Interviewer: The target is high mobility group protein 20A from Nosema, or possibly one domain of it: MSSATNVRTTKKRATVKRPKDKNAPKPPLTPYLRFGAQQRAADPTISALPVGKQGKVLAEMWAKLAEEAKEEIKKEYNKDRQLYEKELEEYKKTDEYKTFQDTLKSLSNVKEKKSKKQSAYNEYYKEQYGIIAKENKGFEMKDVTAIIVKNWKEIDDETKKIYIDRANKINEANKENKKAESDD

The starting design is a 71-residue minibinder: SAEERIDELLDHYDDLFPEFYDEADDLVDDYYDDPEMSIEDFRIDLMVNLHEYGDLSEFFIEEIMAILEAN

Predicted starting complex, target first:
């Protein structure tokens, strides 16, 4: 991110997708993801939904699942994880693993170091999330976030300045640390 | 290591929810590239930038935080 003055632009970033090791053993799905994959396989209409709605449907199904069923899924995961870890340790001894690690080192030479600027909104969100979530028990994260977004748009200039000053202090400290590092 | 466990989790999301993965992977990279970002700052960053995915992001964030807190 080279533009410091623009709110989210349409400029495409040059991103290097993390390469996948095709020779490595595959880690087992975590309990929630394992459950989700099972439900999507059993009911293809779930996969046809937008991603956010898939998450909502799967979360509701997971919440209704009996604790004994959740524990069985976790037990299956732990068993598969133990087998996976043994396979992984054997794979790490192979030439294929070493070759892949060399590939990763080559890619790290291309990746640029970056630092994310803190915004006044991020500081506001951080402070407000816990407060609003406590006041509105049972609200989902998206509902709490919608309240925060609306309140931020309505916040008076004096209050907004508090968060602007916090963000500026953090960004100023980060800039000084980077300057000290480069003077070495 | 925690970073390896997180990479495994991201690979699952790439397979299952590739649109979500594209955004989540960038945020994880930002965390590991920024020595000034605390775990709590990272949690907030994930929440702010992935909120449109609703419950999916909540499960992802919970799994990520569990990995980081196990250190």
């Amino acid at each position: 991110m080279s533009s410091a003055t623009n709110v989210r632009t349409t400029k495409k970033r040059a991103t290097v997708k993390r390469p996948k090791d095709k020779n490595a053993p595959k880690p087992p799905l975590t309990p929630y993801l394992r459950f989700g994959a099972q439900q999507r396989a059993a009911d293809p209409t779930i996969s046809a939904l937008p991603v956010g709605k898939q998450g909502k449907v799967l979360a509701e199904m997971w919440a209704k699942l009996a604790e004994e069923a959740k524990e069985e899924i976790k037990k299956e995961y732990n068993k598969d994880r133990q087998l996976y870890e043994k396979e992984l340790e054997e794979y790490k001894k192979t030439d294929e693993y070493k070759t892949f690690q060399d590939t990763l080192k080559s890619l790290s030479n291309v990746k640029e170091k970056k630092s994310k600027k803190q915004s006044a909104y991020n500081e506001y969100y951080k402070e407000q999330y816990g407060i609003i979530a406590k006041e509105n028990k049972g609200f989902e994260m998206k509902d709490v976030t919608a309240i925060i977004v609306k309140n931020w748009k309505e916040i008076d200039d004096e209050t907004k300045k508090i968060y602007i000053d916090r963000a500026n202090k953090i960004n100023e400290a980060n800039k000084e640390n980077k300057k000290a590092e480069s003077d070495d | 290591s925690a970073e390896e466990r997180i990479d495994e989790l991201l690979d699952h999301y790439d397979d299952l929810f590739p649109e979500f993965y594209d955004e989540a992977d960038d945020l994880v990279d930002d965390y590991y590239d920024d020595p000034e970002m605390s775990i709590e700052d990272f949690r907030i960053d994930l929440m702010v930038n992935l909120h449109e995915y609703g419950d999916l992001s909540e499960f992802f964030i919970e799994e990520i935080m569990a990995i980081l807190e196990a250190n």

How does it sit?

Designer: Its acidic first and second helices face the target's basic Lys17, Arg18 and Lys20. Helix 1 also runs along target Pro27 to Leu33, helix 3 lies against target Tyr125 and Met141, and helix 4 reaches target Tyr32 and Trp62. All structures and outcomes here are model predictions, untested by experiment. Each variant is compared with the reference, the best design so far.

Interviewer: What about L10F, D15N and D29E? Binder Leu10 grazes target Arg18, while Asp15 and Asp29 form salt bridges to target Lys20 and Arg18.

Designer: This variant is expected to be a much weaker binder. It has no reliable pose, so I can't separate the effects of added bulk, lost charge and a longer acid.

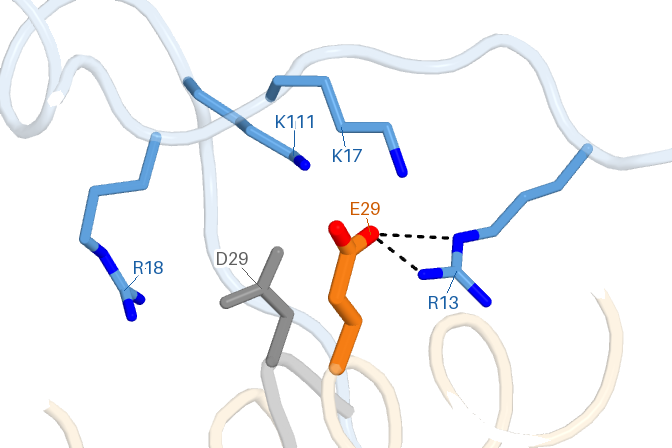
D29E near target Arg13, Lys17, Arg18 and Lys111, with the old side chain gray, the new one orange and target residues blue. The close-ups each come from a single predicted structure, whose polar contacts are dashed; the text follows the consensus of the predictions, so the two can differ.

Interviewer: And D7E, D14T and D26V? Binder Asp7 pairs with target Arg18, Asp14 with target Lys17 and Lys20, and Asp26 has no steady partner.

Designer: The modelled interface deteriorates sharply, leaving the placement uncertain. Removing two acids may reduce attraction to this basic stretch, and threonine and valine are also poor helix formers.

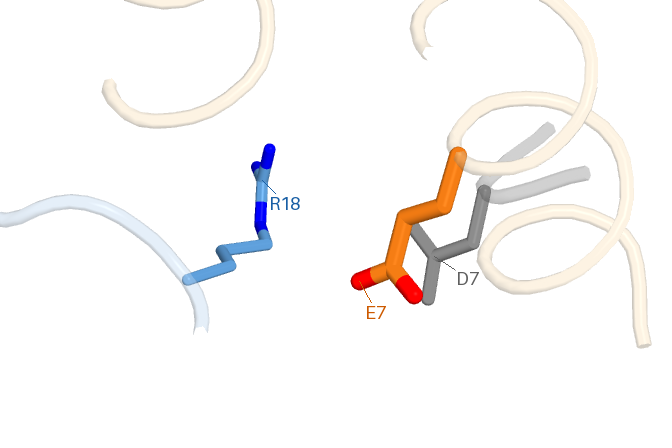
D7E beside target Arg18.

Interviewer: Take L9H, D25E and N49Y. Binder Leu9 brushes target Thr30 and Leu33, Asp25 pairs with target Arg18, and Asn49 skims target Lys116.

Designer: They are predicted to be harmful together. His9 packs on target Thr30, Glu25 switches to target Lys17, and Tyr49 meets target Lys11 and hydrogen-bonds to Ser119. But binder Met47 and His51 lose target Tyr129 and Thr145, which may outweigh the gains.

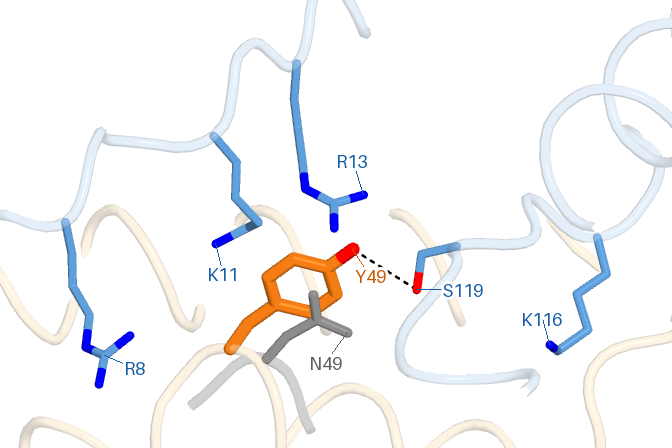
N49Y among target Arg8, Lys11, Arg13, Lys116 and Ser119.

Interviewer: Suppose it's D25N and N49T, plus Y53M, where the binder's tyrosine rests on target Val51?

Designer: The modelled interaction gets weaker. Neutral Asn25 cannot keep the salt bridge to target Arg18, and neither Thr49 nor Met53 finds a lasting partner. Binder Asp45 also loses target Lys116. Reduced charge pairing and packing could both contribute.

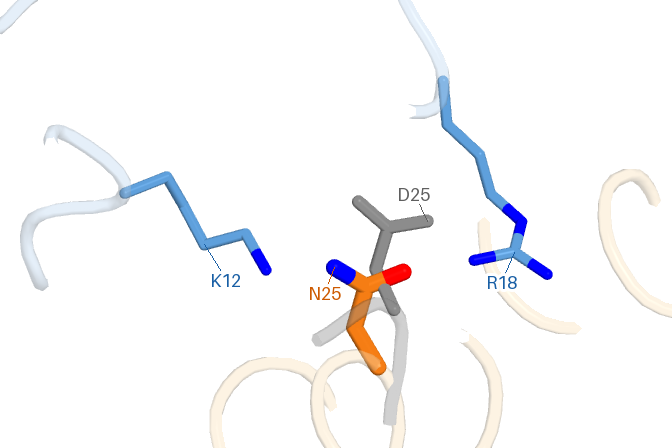
D25N with target Lys12 and Arg18.

Interviewer: How do D41W and F59M fare? Binder Asp41 pairs with target Lys126, and Phe59 packs against target Tyr32, Ala59 and Trp62.

Designer: The result is expected to be a weaker binder. Trp41 lies against the lysine without a salt bridge, and Met59 no longer reaches Trp62. The pose shifts and binder Ile44 and Asp45 lose their partners, suggesting that helix 3 is less well seated.

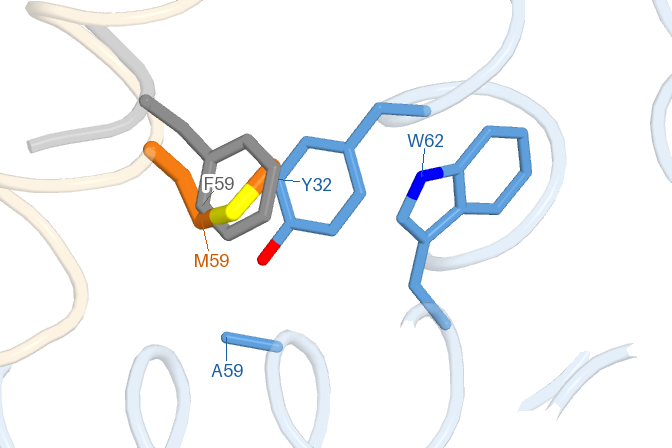
F59M against target Tyr32, Ala59 and Trp62.

Interviewer: What of D45N and M47E? Binder Asp45 forms a salt bridge with target Lys116, and Met47 nestles among target Tyr125, Tyr129 and Met141.

Designer: The pair is predicted to be very harmful, and no dependable pose emerges. Burying a carboxylate in a hydrophobic patch is usually costly, though the loss of Asp45's charge may matter too.

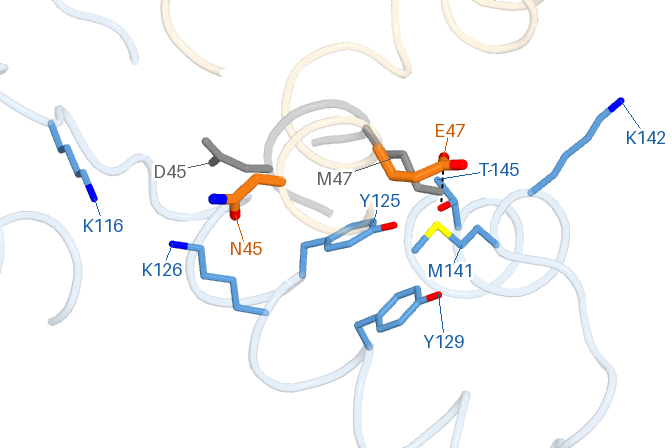
M47E and D45N, with target residues including Lys116, Tyr125, Tyr129 and Met141.

Interviewer: Consider Y13R, F17Y and V48S. The original binder residues pack, respectively, on target Leu33, on Val51 and Gln54, and on Tyr125.

Designer: The modelled interaction gets far weaker, with no trustworthy placement. Each mutation makes a packing residue more polar, which plausibly suits these largely nonpolar surfaces poorly.

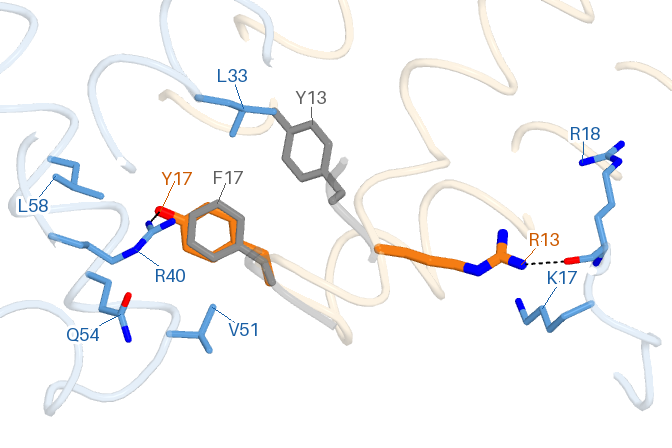
F17Y and Y13R near target Leu33, Arg40, Val51 and Gln54.

Interviewer: And D33Q, E58D and E63N? Binder Asp33 lightly touches target Lys111, Lys113 and Lys114. Glu58 packs on target Met141 and hydrogen-bonds to its backbone, and Glu63 hydrogen-bonds to target Thr30.

Designer: The modelled interface deteriorates badly, and the binder's position is unresolved. Shorter side chains at 58 and 63 might fall short of their partners, and two negative charges disappear.

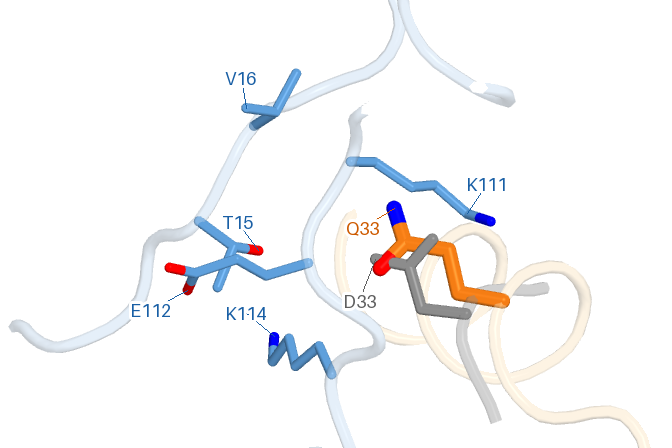
D33Q near target Lys111, Glu112 and Lys114.

Interviewer: What happens with R5W and E63L? Binder Arg5 lies against target Arg81, a like charge, and Glu63 has that bond to target Thr30.

Designer: This is expected to be a far weaker binder, again without a credible pose. Any relief from repulsion seems insufficient, and leucine cannot make the hydrogen bond. Both variants that replace Glu63 fare poorly, but neither isolates it.

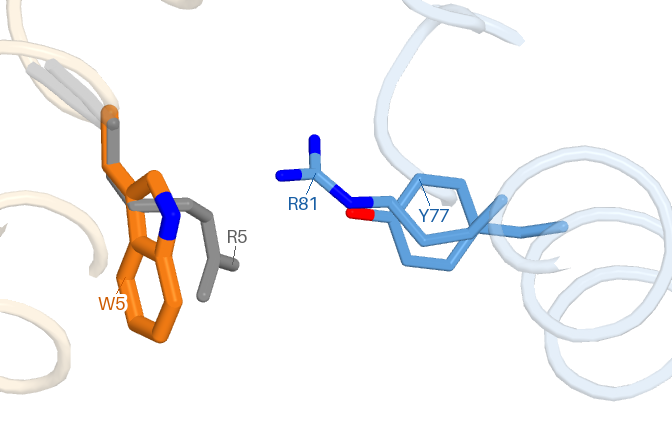
R5W beside target Tyr77 and Arg81, with the variant laid onto the earlier design's pose.

Interviewer: How about I44L, F59Y and I61R? Binder Ile44 packs on target Lys126, Phe59 on target Tyr32, Ala59 and Trp62, and Ile61 just reaches target Met141.

Designer: The set is predicted to be harmful. The pose is too uncertain to read contacts from. Tyrosine might crowd its site, or arginine might be unwelcome beside the methionine.

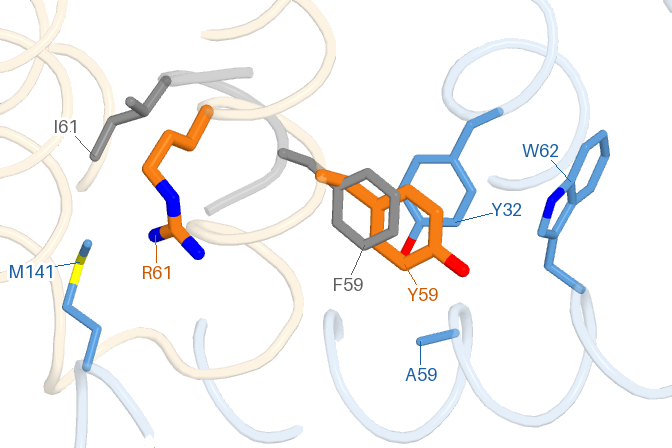
F59Y and I61R with target Tyr32, Ala59, Trp62 and Met141.

Interviewer: Take D7F, D29S and E36L. Both binder aspartates form salt bridges with target Arg18, and Glu36 rests on target Asn174.

Designer: The modelled interface improves, and this variant becomes the reference. Phe7 packs on Arg18, Ser29 has no steady contact, and Leu36 touches target Asn174 and Lys178. Binder Glu3 takes over pairing with Arg18, while Asp26 pairs with target Lys17. An aromatic ring can lie favorably against arginine, so that residue may now get both packing and a countercharge.

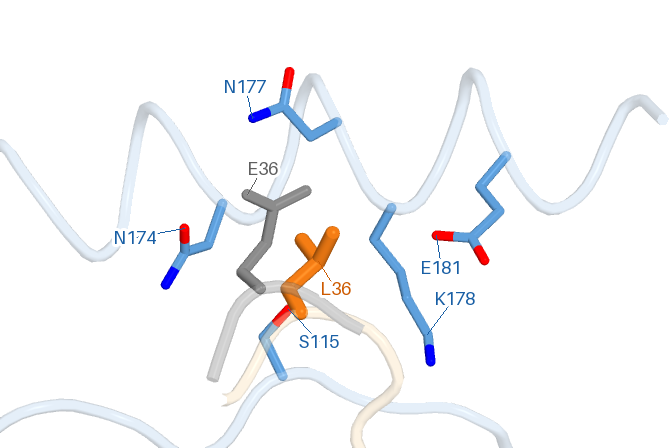
E36L among target Ser115, Asn174, Asn177, Lys178 and Glu181.

Interviewer: From there, what about H12N and L36E? Binder His12 hydrogen-bonds to the backbone of target Pro27 and Pro28 and packs on Pro27, Leu29 and Leu33. Leu36 has the contacts you just described.

Designer: The modelled interaction gets stronger, so both mutations carry forward. Asn12 keeps both backbone bonds and adds one to the backbone of target Thr30. Binder Leu16 gains target Leu29 and Ala37, and the restored Glu36 touches target Ser115. The compact amide may fit this loop more closely, though the reversion could share the credit.

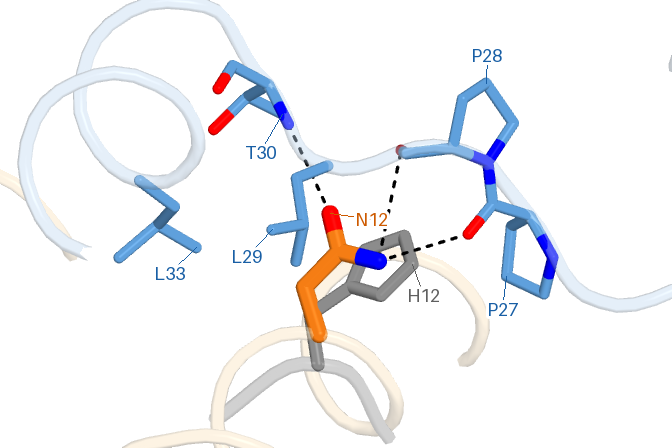
H12N along target Pro27, Pro28, Leu29, Thr30 and Leu33.

Interviewer: And E3W, I44Y and V48W? Binder Glu3 pairs with target Arg18, Ile44 packs on target Asn122, Tyr125 and Lys126, and Val48 on target Tyr121 and Tyr125.

Designer: They are predicted to be harmless but bring no clear gain, so the reference stays. Trp48 extends to target Tyr124, Ile148, Val149 and Trp152. Tyr44 loses Asn122, however, and Trp3 gives up the salt bridge without finding a partner. Those losses may cancel the extra packing.

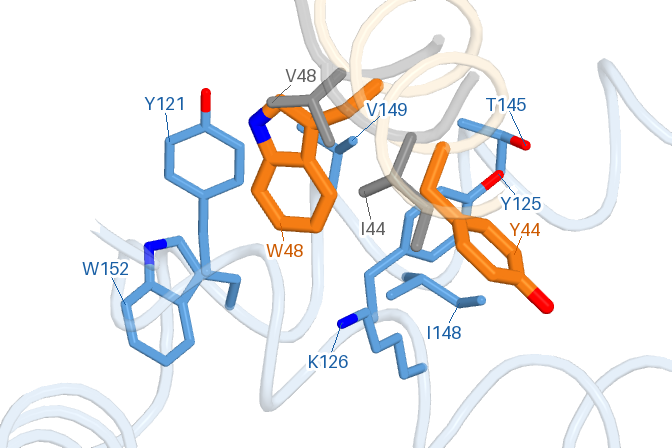
V48W and I44Y, with target residues including Tyr121, Tyr125, Ile148 and Trp152.

Interviewer: What do L27F, S29D and F59H do? Binder Leu27 and Ser29 have no stable target contacts, while Phe59 sits against target Tyr32, Ala59 and Trp62.

Designer: This variant is expected to be a stronger binder and becomes the reference. Phe27 still has no steady partner, Asp29 only grazes target Lys17 and Arg18, and His59 keeps just Tyr32. The contacts don't explain the gain. Restored negative charge near the basic stretch is one possibility.

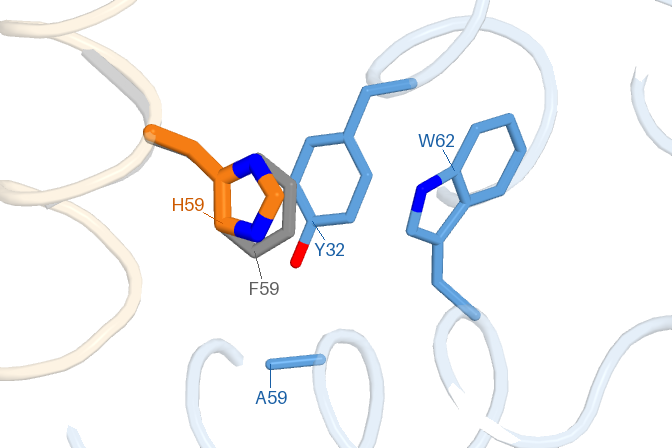
F59H beside target Tyr32, Ala59 and Trp62.

Interviewer: How about Y13W, F17L and E58T? Binder Tyr13 packs on target Leu33, Phe17 on target Gln54, and Glu58 on target Met141, near the like-charged Glu140.

Designer: The modelled interface deteriorates greatly. Trp13 keeps Leu33, but Leu17 only skims target Arg40 and Gln54, and Thr58 leaves Met141. Binder Asn12 loses its bond to target Thr30, and Asp55 its salt bridge to target Lys142. The smaller side chains at 17 and 58 may loosen the fit.

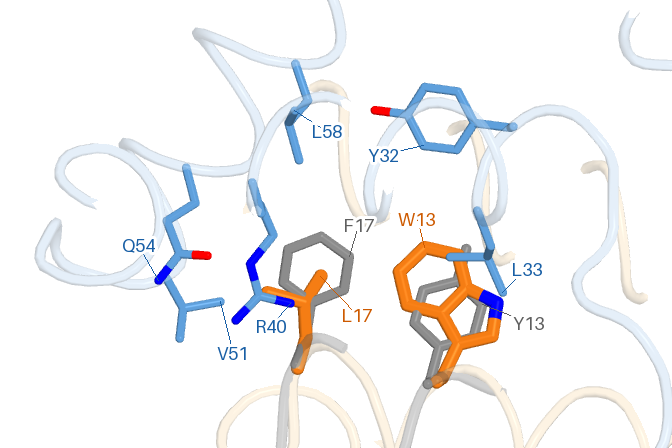
F17L and Y13W near target Leu33, Arg40, Val51 and Gln54.

Interviewer: Which design is best overall?

Designer: The one carrying D7F, H12N, L27F and F59H, with Asp29 and Glu36 back as they began. It is expected to be a much stronger binder than the start, and its interface is predicted with confidence: SAEERIFELLDNYDDLFPEFYDEADDFVDDYYDDPEMSIEDFRIDLMVNLHEYGDLSEHFIEEIMAILEAN

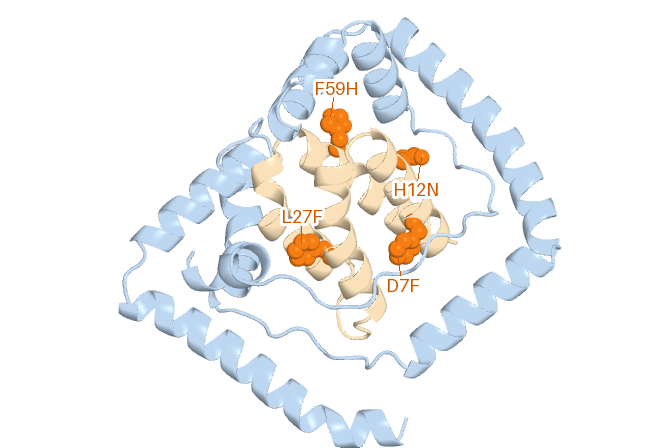
The whole final complex, with the target pale blue, the binder pale orange and side chains that differ from the start as orange spheres.

Interviewer: So what does this target want from a binder?

Designer: The predictions favor an acidic surface around well-fitted packing residues. Binder acids at 3, 14, 25 and 26 meet target Lys17, Arg18 and Lys20, while those at 8, 41 and 45 meet target Arg81, Lys126 and Lys116. Phenylalanine at 7 can cover Arg18, and asparagine at 12 suits the backbone of the target's Pro27 to Thr30 loop.

They also favor keeping binder Tyr13 and Leu16 on target Leu33, Phe17 on target Gln54, and hydrophobic residues at 44, 47 and 48 around target Tyr125. Long glutamates at 58 and 63 reach target Met141 and Thr30, and histidine at 59 is enough to touch target Tyr32.

The changes to avoid appear to be making the packing residues at 13, 17, 47 and 48 more polar, shortening those glutamates, and removing acids where no neighbor can take over. Because the mutations come in groups, each single-position preference remains an inference.